# Designing a minibinder for a pentapeptide repeat-containing protein

The target is a pentapeptide repeat-containing protein from Actinomycetes.

Target sequence: MSRSANLAEHDFEDDVAYRALDYTGLDLSGRVVRSLEVEECRFADCDMANVLASQTTVADCTLHNSRMTGSKWPEGVFRDVVFSSCRIDLSSFRFATFRRTVFRDCNLRETDFQDADLRRVRFESCDLRGAQFANAQLGEAKFTDCHLLGIGGVTSLRGAIVDSDDLGGLAYSLAAALGIKITDRRG

Starting binder sequence: MSELGKLPEGEKEEIRKILKEIDEAGDNIVDAINDAGDTSADGQETKETVKEIYRATNAIYRLLK

Folding the sequences together gives this model.
């Protein structure tokens, strides 16, 4: 059981490492930090919108029902992390590395995953419309029950596993990558 | 700035490559334990040892900045 976090002692700050804390209902929005490390922490019902957390490590954490809209995690490391029911739209994980990480029931619309290492990551019931995967590594990444319309960098999905029910959303991006023109007879 | 942070950028990149390989080896170990369904005390102790390795590589990454 983790201890309750509070912003007087456990605010996001440069070069700190926090372990085994429960950030519930806290407003962390707009923090700008580098080299933050959080391990074995729970984030629930938090506002982390527009956080800029460069070179930050998140390990053995759960993030639940939290707002991360517009947050940026350049060169982040996410290891053994579950994001559940989070709003992560318009966020950036450019150059981030993900290991044993699951996004479940998340809003990931227009999220920037350029240059990210997403090998074996699981996306379950996520809205990924407009997400960008250019130069990402997605070998063995798995997409289940996801909205995939309009994703960018679709050739980076080489080696990914997509459920047949989700394939339809990819069709336009795949056709565009091949130069195939799409006609809309049934609007 | 640490002594490692003073290294030429080319040397720092070579060290980062080594750290990445160490982290990947740790990831492979944890993945194998999980893929085998091993929930024994020995499997858990091994995962805890790998966490110590990640903490060590993280510390070295910080010294390279």
């Amino acid at each position: 059981m983790s201890r309750s976090a509070n912003l007087a002692e456990h605010d996001f700050e440069d070069d700190v490492a926090y372990r085994a804390l429960d950030y519930t209902g806290l407003d962390l929005s707009g923090r700008v930090v580098r080299s933050l490390e959080v391990e074995e922490c729970r984030f629930a019902d938090c506002d982390m919108a527009n956080v800029l957390a460069s070179q930050t490590t998140v390990a053995d954490c759960t993030l639940h029902n939290s707002r991360m809209t517009g947050s940026k995690w350049p060169e982040g490391v996410f290891r053994d992390v579950v994001f559940s029911s989070c709003r992560i739209d318009l966020s950036s994980f450019r150059f981030a590395t993900f290991r044993r990480t699951v996004f479940r029931d998340c809003n990931l619309r227009e999220t920037d995953f350029q240059d990210a290492d997403l090998r074996r990551v699981r996306f379950e019931s996520c809205d990924l419309r407009g997400a960008q995967f250019a130069n990402a590594q997605l070998g063995e990444a798995k997409f289940t029950d996801c909205h995939l319309l309009g994703i960018g960098g679709v050739t980076s999905l080489r080696g990914a596993i997509v459920d047949s029910d989700d394939l339809g959303g990819l069709a336009y991006s795949l056709a565009a990558a091949l130069g195939i023109k799409i006609t809309d007879r049934r609007g | 700035m640490s002594e490692l942070g003073k290294l030429p950028e080319g040397e720092k990149e070579e060290i980062r490559k080594i750290l990445k390989e160490i982290d990947e080896a740790g990831d492979n170990i944890v993945d194998a334990i999980n893929d085998a369904g091993d929930t024994s005390a020995d499997g858990q102790e091994t995962k805890e040892t790998v966490k110590e390795i990640y903490r060590a590589t993280n510390a070295i990454y910080r010294l390279l900045k």

Every structure and binding outcome here is predicted by computation rather than measured.

## Charge pairs on the two helices

In the first round, the binder's replacement is Arg55 to Asn. Arg55, on helix 2, rests against the target's Glu39 and forms a salt bridge with it, while lying near the target's like-charged Arg19. How would you characterise the impact on the bound state?

It is predicted to be greatly destabilised, and the starting design remains the parent sequence, the best so far on which each variant is built. The variant has no reliable placement on the target. Asparagine is short and neutral, so it probably forfeits the attraction to Glu39.

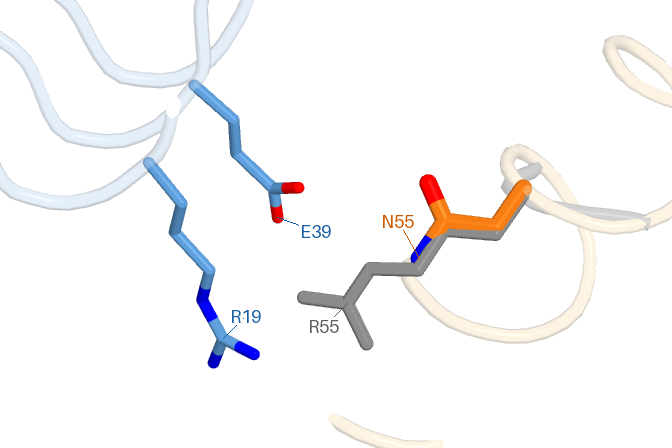
Arg55 to Asn is overlaid on the parent's pose, with the old side chain gray, the new one orange, and target Arg19 and Glu39 blue. Each close-up shows one of several predicted models, with close polar atoms joined by dashes; the discussion ignores those that don't recur across predictions.

On helix 1, the binder's Asp31 forms a salt bridge with target Arg100. If we swap in the Asp31 to Asn variant, does the binder hold onto the target any differently?

Yes, it is predicted to lose much of its hold, and Asp31 stays. No dependable bound arrangement emerges. Because asparagine keeps nearly the same shape, the missing negative charge is the likely cause.

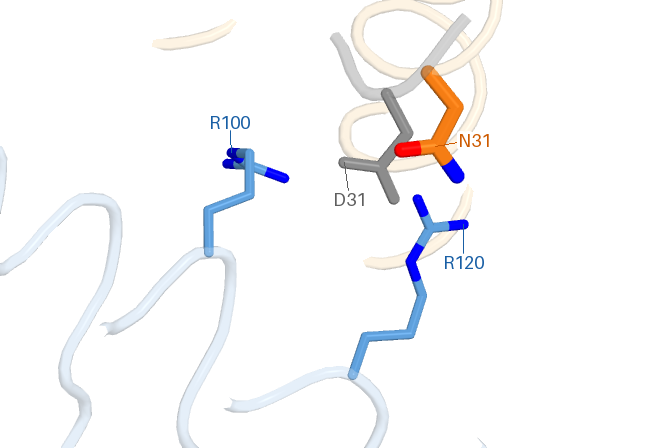
Asp31 to Asn is overlaid on the parent's pose beside target Arg100 and Arg120.

The next round takes the same partner of target Arg100 and changes Asp31 to Pro. Is this deleterious to binding?

Yes, severely so in the prediction, and the parent sequence is unchanged. The binder's position is again uncertain. Proline removes the charge and also lacks the backbone hydrogen-bond donor that a helix uses, so it may distort helix 1 as well.

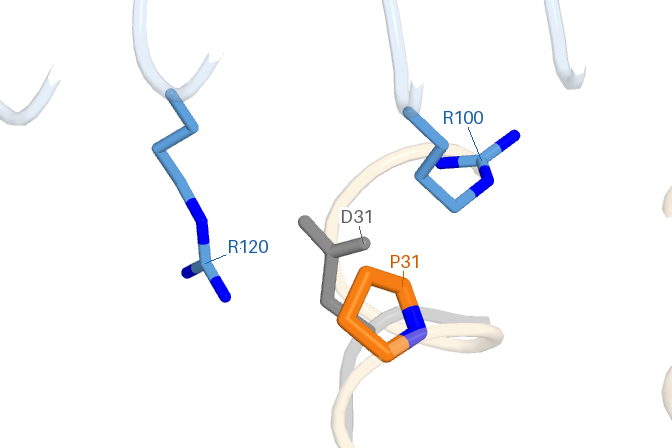
Asp31 to Pro is drawn on the parent's pose with target Arg100 and Arg120.

## The binder's tail and the target's acidic patch

Lys65, in the loop that ends the binder, makes a hydrogen bond to target Ser35. Would the Lys65 to Arg variant be a stronger or a weaker candidate for binding?

Stronger, the prediction suggests, and it becomes the parent sequence. Arg65 lies against the target's Ser35 and hydrogen-bonds to its Gln55, although it also approaches the target's positive Arg34. A forked polar tip may offer more ways to engage this surface than lysine's single amino group does.

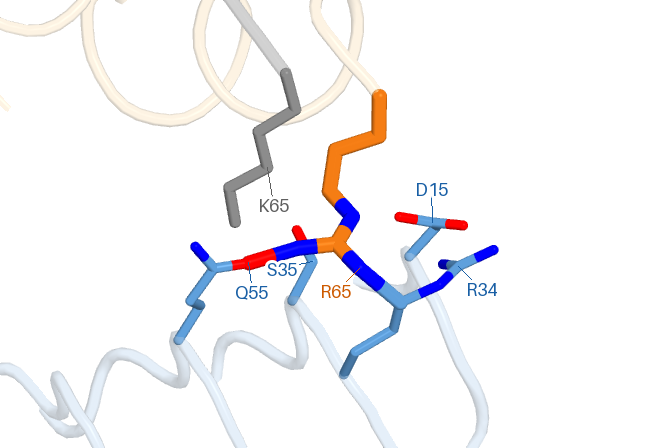
Lys65 to Arg is shown with target Asp15, Arg34, Ser35 and Gln55.

In this parent sequence, binder Arg55 forms salt bridges with the target's Glu39 and Glu40 and is still close to its Arg19. What does Arg55 to Asp do to the bound state?

The modelled bound state is sharply destabilised, so Arg55 is kept. No trustworthy pose is available, but aspartate would put a negative charge beside the target's glutamates. Together with the asparagine result, this suggests that pairing with the acidic patch matters more than escaping Arg19.

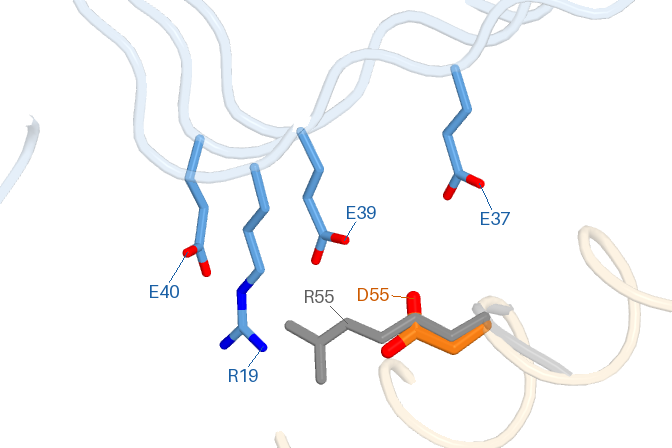
Arg55 to Asp is overlaid on the parent's pose among target Arg19, Glu37, Glu39 and Glu40.

The next round combines Asp23 to Leu with Lys51 to Thr. Binder Asp23, on helix 1, only grazes target Arg79, while binder Lys51, on helix 2, forms a salt bridge with target Glu40. Does this variant hold on any differently?

Yes, its predicted hold is far poorer, and neither replacement is carried forward. It cannot be placed reliably. Losing the lysine's salt bridge is a plausible cause, but so is removing an acid near Arg79, and this round cannot separate them.

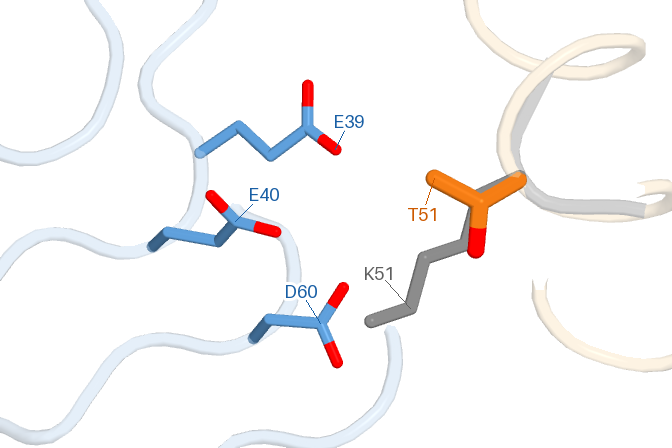
Lys51 to Thr is drawn on the parent's pose with target Glu39, Glu40 and Asp60.

## The target's arginine cluster and the end of helix 2

Binder Asp27, on helix 1, forms salt bridges with the target's Arg79, Arg99 and Arg100, and nestles against Arg99. Is Asp27 to Phe deleterious to binding?

Yes, it is predicted to be highly deleterious, and Asp27 stays. The variant finds no convincing seat on the target. A bulky, uncharged ring would probably crowd the arginines while leaving their clustered charges without a central partner.

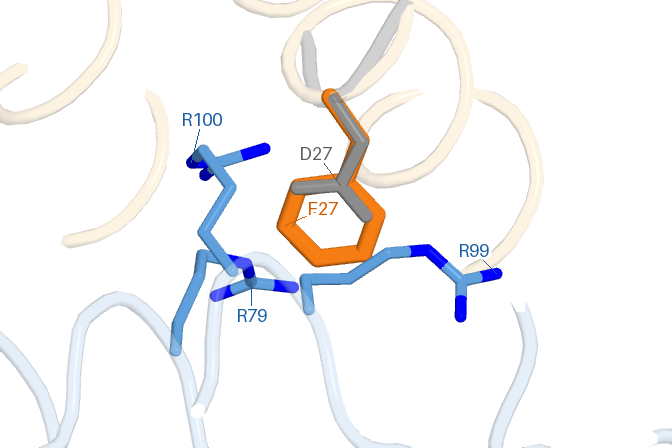
Asp27 to Phe is overlaid on the parent's pose beside target Arg79, Arg99 and Arg100.

Now Asp35 to Glu comes with Arg62 to Ser. Binder Asp35, on helix 1, pairs with target Arg120. Binder Arg62, on helix 2, leans on the target's Asp15 and forms a salt bridge with its Glu37. Would this be a stronger or a weaker candidate?

Much weaker, according to the prediction, and the parent sequence stands. Neither Glu35 nor Ser62 keeps a consistent contact with the target, although binder Arg65 now rests against target Gln55. Serine lacks arginine's reach and charge, and the longer glutamate may misplace its carboxylate. Either or both could explain the loss.

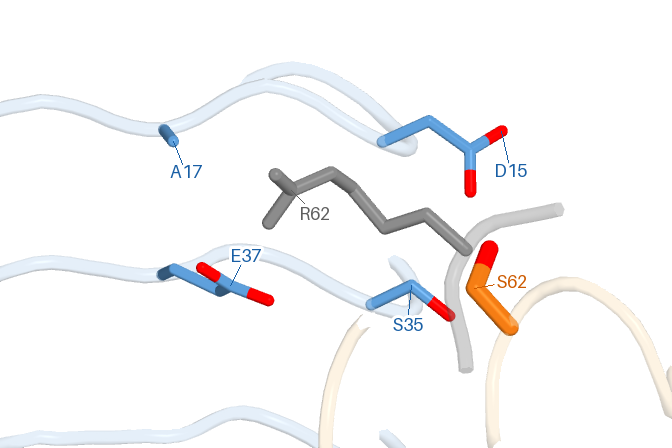
Arg62 to Ser is shown with target Asp15, Ala17, Ser35 and Glu37.

Another round pairs Tyr54 to Ile with Arg62 to Leu. Binder Tyr54, on helix 2, lies against target Arg79, and binder Arg62 meets target Asp15 and Glu37 as before. How is the bound state affected?

It is computed to be heavily destabilised, and both replacements are dropped. The pose is too uncertain to show new contacts. Leucine cannot form a salt bridge with Glu37, and isoleucine's branched shape may suit Arg79 poorly, but their separate effects are unknown.

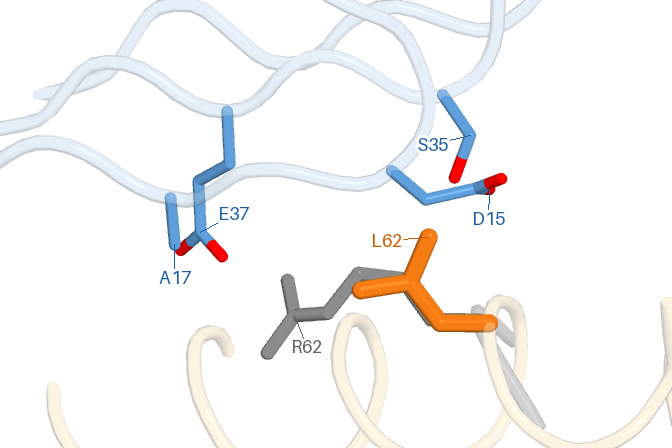
Arg62 to Leu is drawn on the parent's pose with target Asp15, Ala17, Ser35 and Glu37.

Binder Asp27 pairs with the target's Arg79, Arg99 and Arg100, and binder Tyr54 touches that same Arg79. If we swap in Asp27 to Tyr together with Tyr54 to Phe, does the binder hold on any differently?

Yes, it is expected to hold far less well, so the parent sequence is retained. No credible bound arrangement appears. The change at position 27 is the likelier cause, since an aromatic ring there was already enough for a large predicted loss.

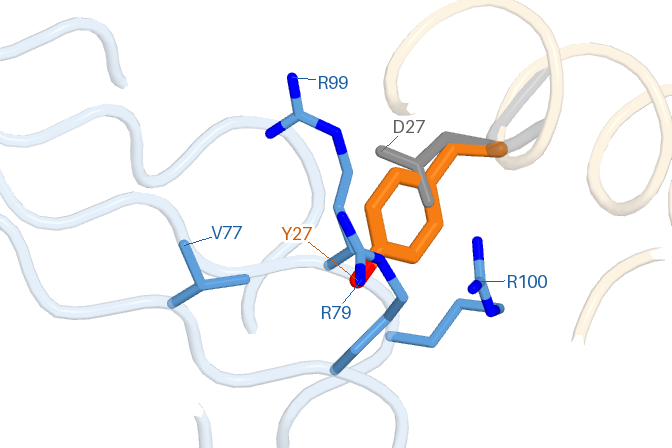
Asp27 to Tyr is overlaid on the parent's pose among target Val77, Arg79, Arg99 and Arg100.

Next come neighbouring replacements on helix 2, Tyr61 to Arg and Arg62 to Lys. Tyr61 has no lasting contact with the target, whereas Arg62 touches target Asp15 and pairs with target Glu37. Is the combination deleterious to binding?

No, it is predicted to be advantageous, and both enter the parent sequence. Lys62 keeps the salt bridge to Glu37, while Arg61 also lacks a regular target partner. Binder Asn58 gains a hydrogen bond to target Thr57, and binder Arg65 loses its bond to target Gln55. The helix may settle a little differently, but this round cannot credit either replacement alone.

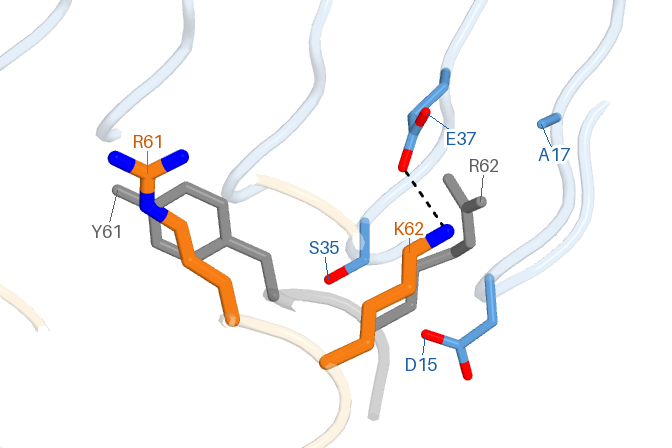
Tyr61 to Arg and Arg62 to Lys are shown with target Asp15, Ala17, Ser35 and Glu37.

In the updated parent sequence, binder Asp27 still forms salt bridges with target Arg79, Arg99 and Arg100. Would Asp27 to Leu give a stronger or a weaker candidate?

A far weaker one is predicted, and Asp27 is kept. The binder has no well-defined position on the target. Leucine is much closer to aspartate in size than the aromatic residues are, so lost charge seems a better common explanation than bulk alone.

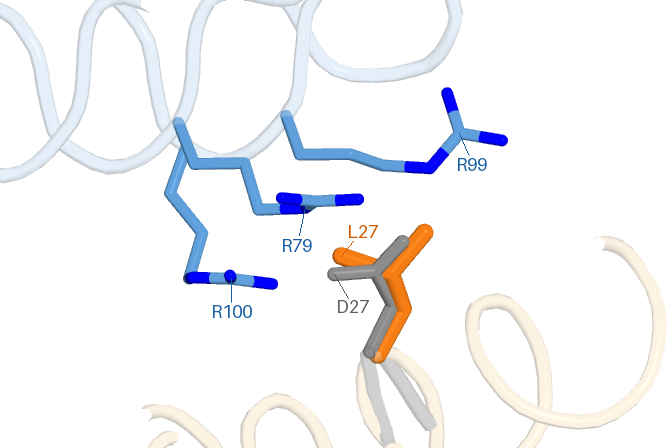
Asp27 to Leu is drawn on the parent's pose with target Arg79, Arg99 and Arg100.

## Around the target's Arg79

This round makes Tyr54 to Phe by itself, removing the hydroxyl from the binder ring that lies against target Arg79. How would you characterise the impact on the bound state?

It is predicted to be stabilised, and Phe54 joins the parent sequence. The ring still rests on Arg79, and binder Asp27 now fits closely against that arginine too. A shorter side chain may let these residues settle together. The result also strengthens the case that Asp27 to Tyr caused the loss when the two replacements came together.

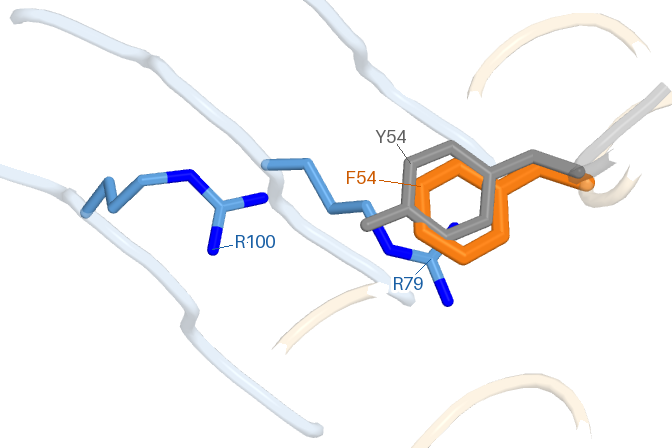
Tyr54 to Phe is shown with target Arg79 and Arg100.

Binder Phe54 now supplies the ring against target Arg79. If we swap in Phe54 to Asn, does the binder hold on any differently?

Not really. Predicted binding is about the same, and Phe54 stays. Asn54 also lies against Arg79, although binder Asp27 loses its close fit there. An aromatic ring therefore seems unnecessary, and that extra Asp27 contact is unlikely to explain phenylalanine's advantage over tyrosine by itself.

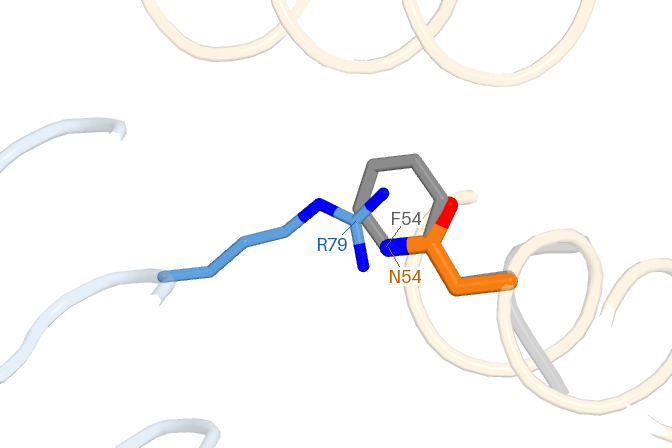
Phe54 to Asn is shown beside target Arg79.

## The binder's C-terminal edge

Binder Arg65 now forms a salt bridge with target Asp15 and lies against the like-charged target Arg34. Is Arg65 to Glu deleterious to binding?

No, it is predicted to be roughly neutral, and Arg65 is retained. Glu65 pairs with Arg34 and hydrogen-bonds to target Ser35, but sits near the negative Asp15. Binder Lys62 also comes to rest against Ser35. With both charges on offer from the target, the reversal probably trades one attraction and repulsion for another.

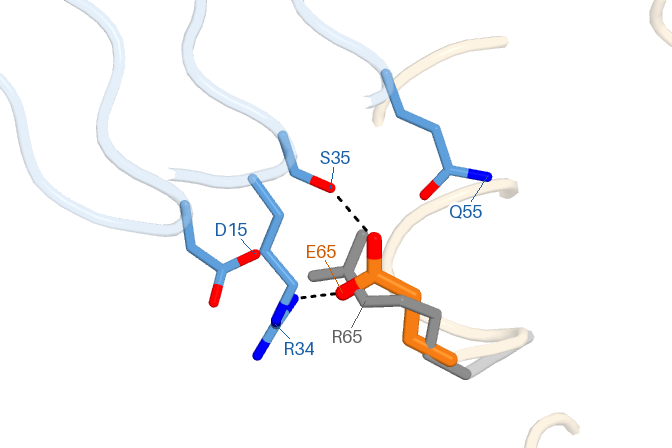
Arg65 to Glu is shown with target Asp15, Arg34, Ser35 and Gln55.

Binder Arg61, on helix 2, has no persistent contact with the target. Would Arg61 to Tyr, which restores the starting residue, make a stronger or a weaker candidate?

Much weaker, by prediction, so Arg61 remains. The variant cannot be positioned with confidence, and direct contacts do not explain why. Arginine might support the helix or the binder's overall charge balance. Its importance here cautions against crediting the earlier paired gain to Lys62 alone.

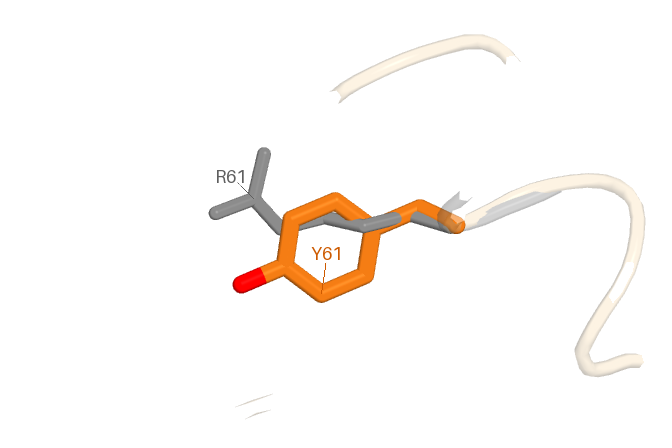
Arg61 to Tyr is overlaid on the parent's pose, with no target residue near enough to be drawn.

## The whole interface

The best design of the series carries Tyr54 to Phe, Tyr61 to Arg, Arg62 to Lys and Lys65 to Arg. It ranks far above the start in predicted binding, and its interface is modelled with confidence.

Final binder sequence: MSELGKLPEGEKEEIRKILKEIDEAGDNIVDAINDAGDTSADGQETKETVKEIFRATNAIRKLLR

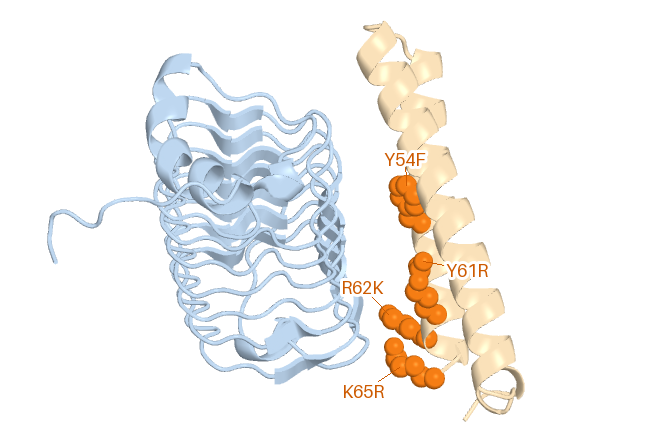
The final complex is shown with the target pale blue, the binder pale orange, and side chains that differ from the start as orange spheres.

The predictions favor a binder that matches the target's oppositely charged patches. Helix 1 should present acids to the target's Arg79, Arg99, Arg100 and Arg120, above all through Asp27 and Asp31. The binder's Asp23, Glu24 and Asp35 extend this network, and its Val30 rests against target Arg100, though none of these is tested alone.

On helix 2, the predictions favor positive side chains facing the target's acids: Arg55 for target Glu39, Lys51 for target Glu40 and Asp60, and lysine or arginine at 62 for target Glu37. The evidence is firmest for Arg55, since the others change only in pairs. Binder Asn58 adds a hydrogen bond to target Thr57. Position 54 does better with phenylalanine than tyrosine and accepts asparagine. Position 65 prefers arginine to lysine and accepts glutamate.

The changes to avoid, on these predictions, are hydrophobic residues at binder position 27, loss of the acid at 31, and a neutral or negative residue at 55. Arg61 should not revert to tyrosine alongside Lys62, even though it makes no consistent contact with the target.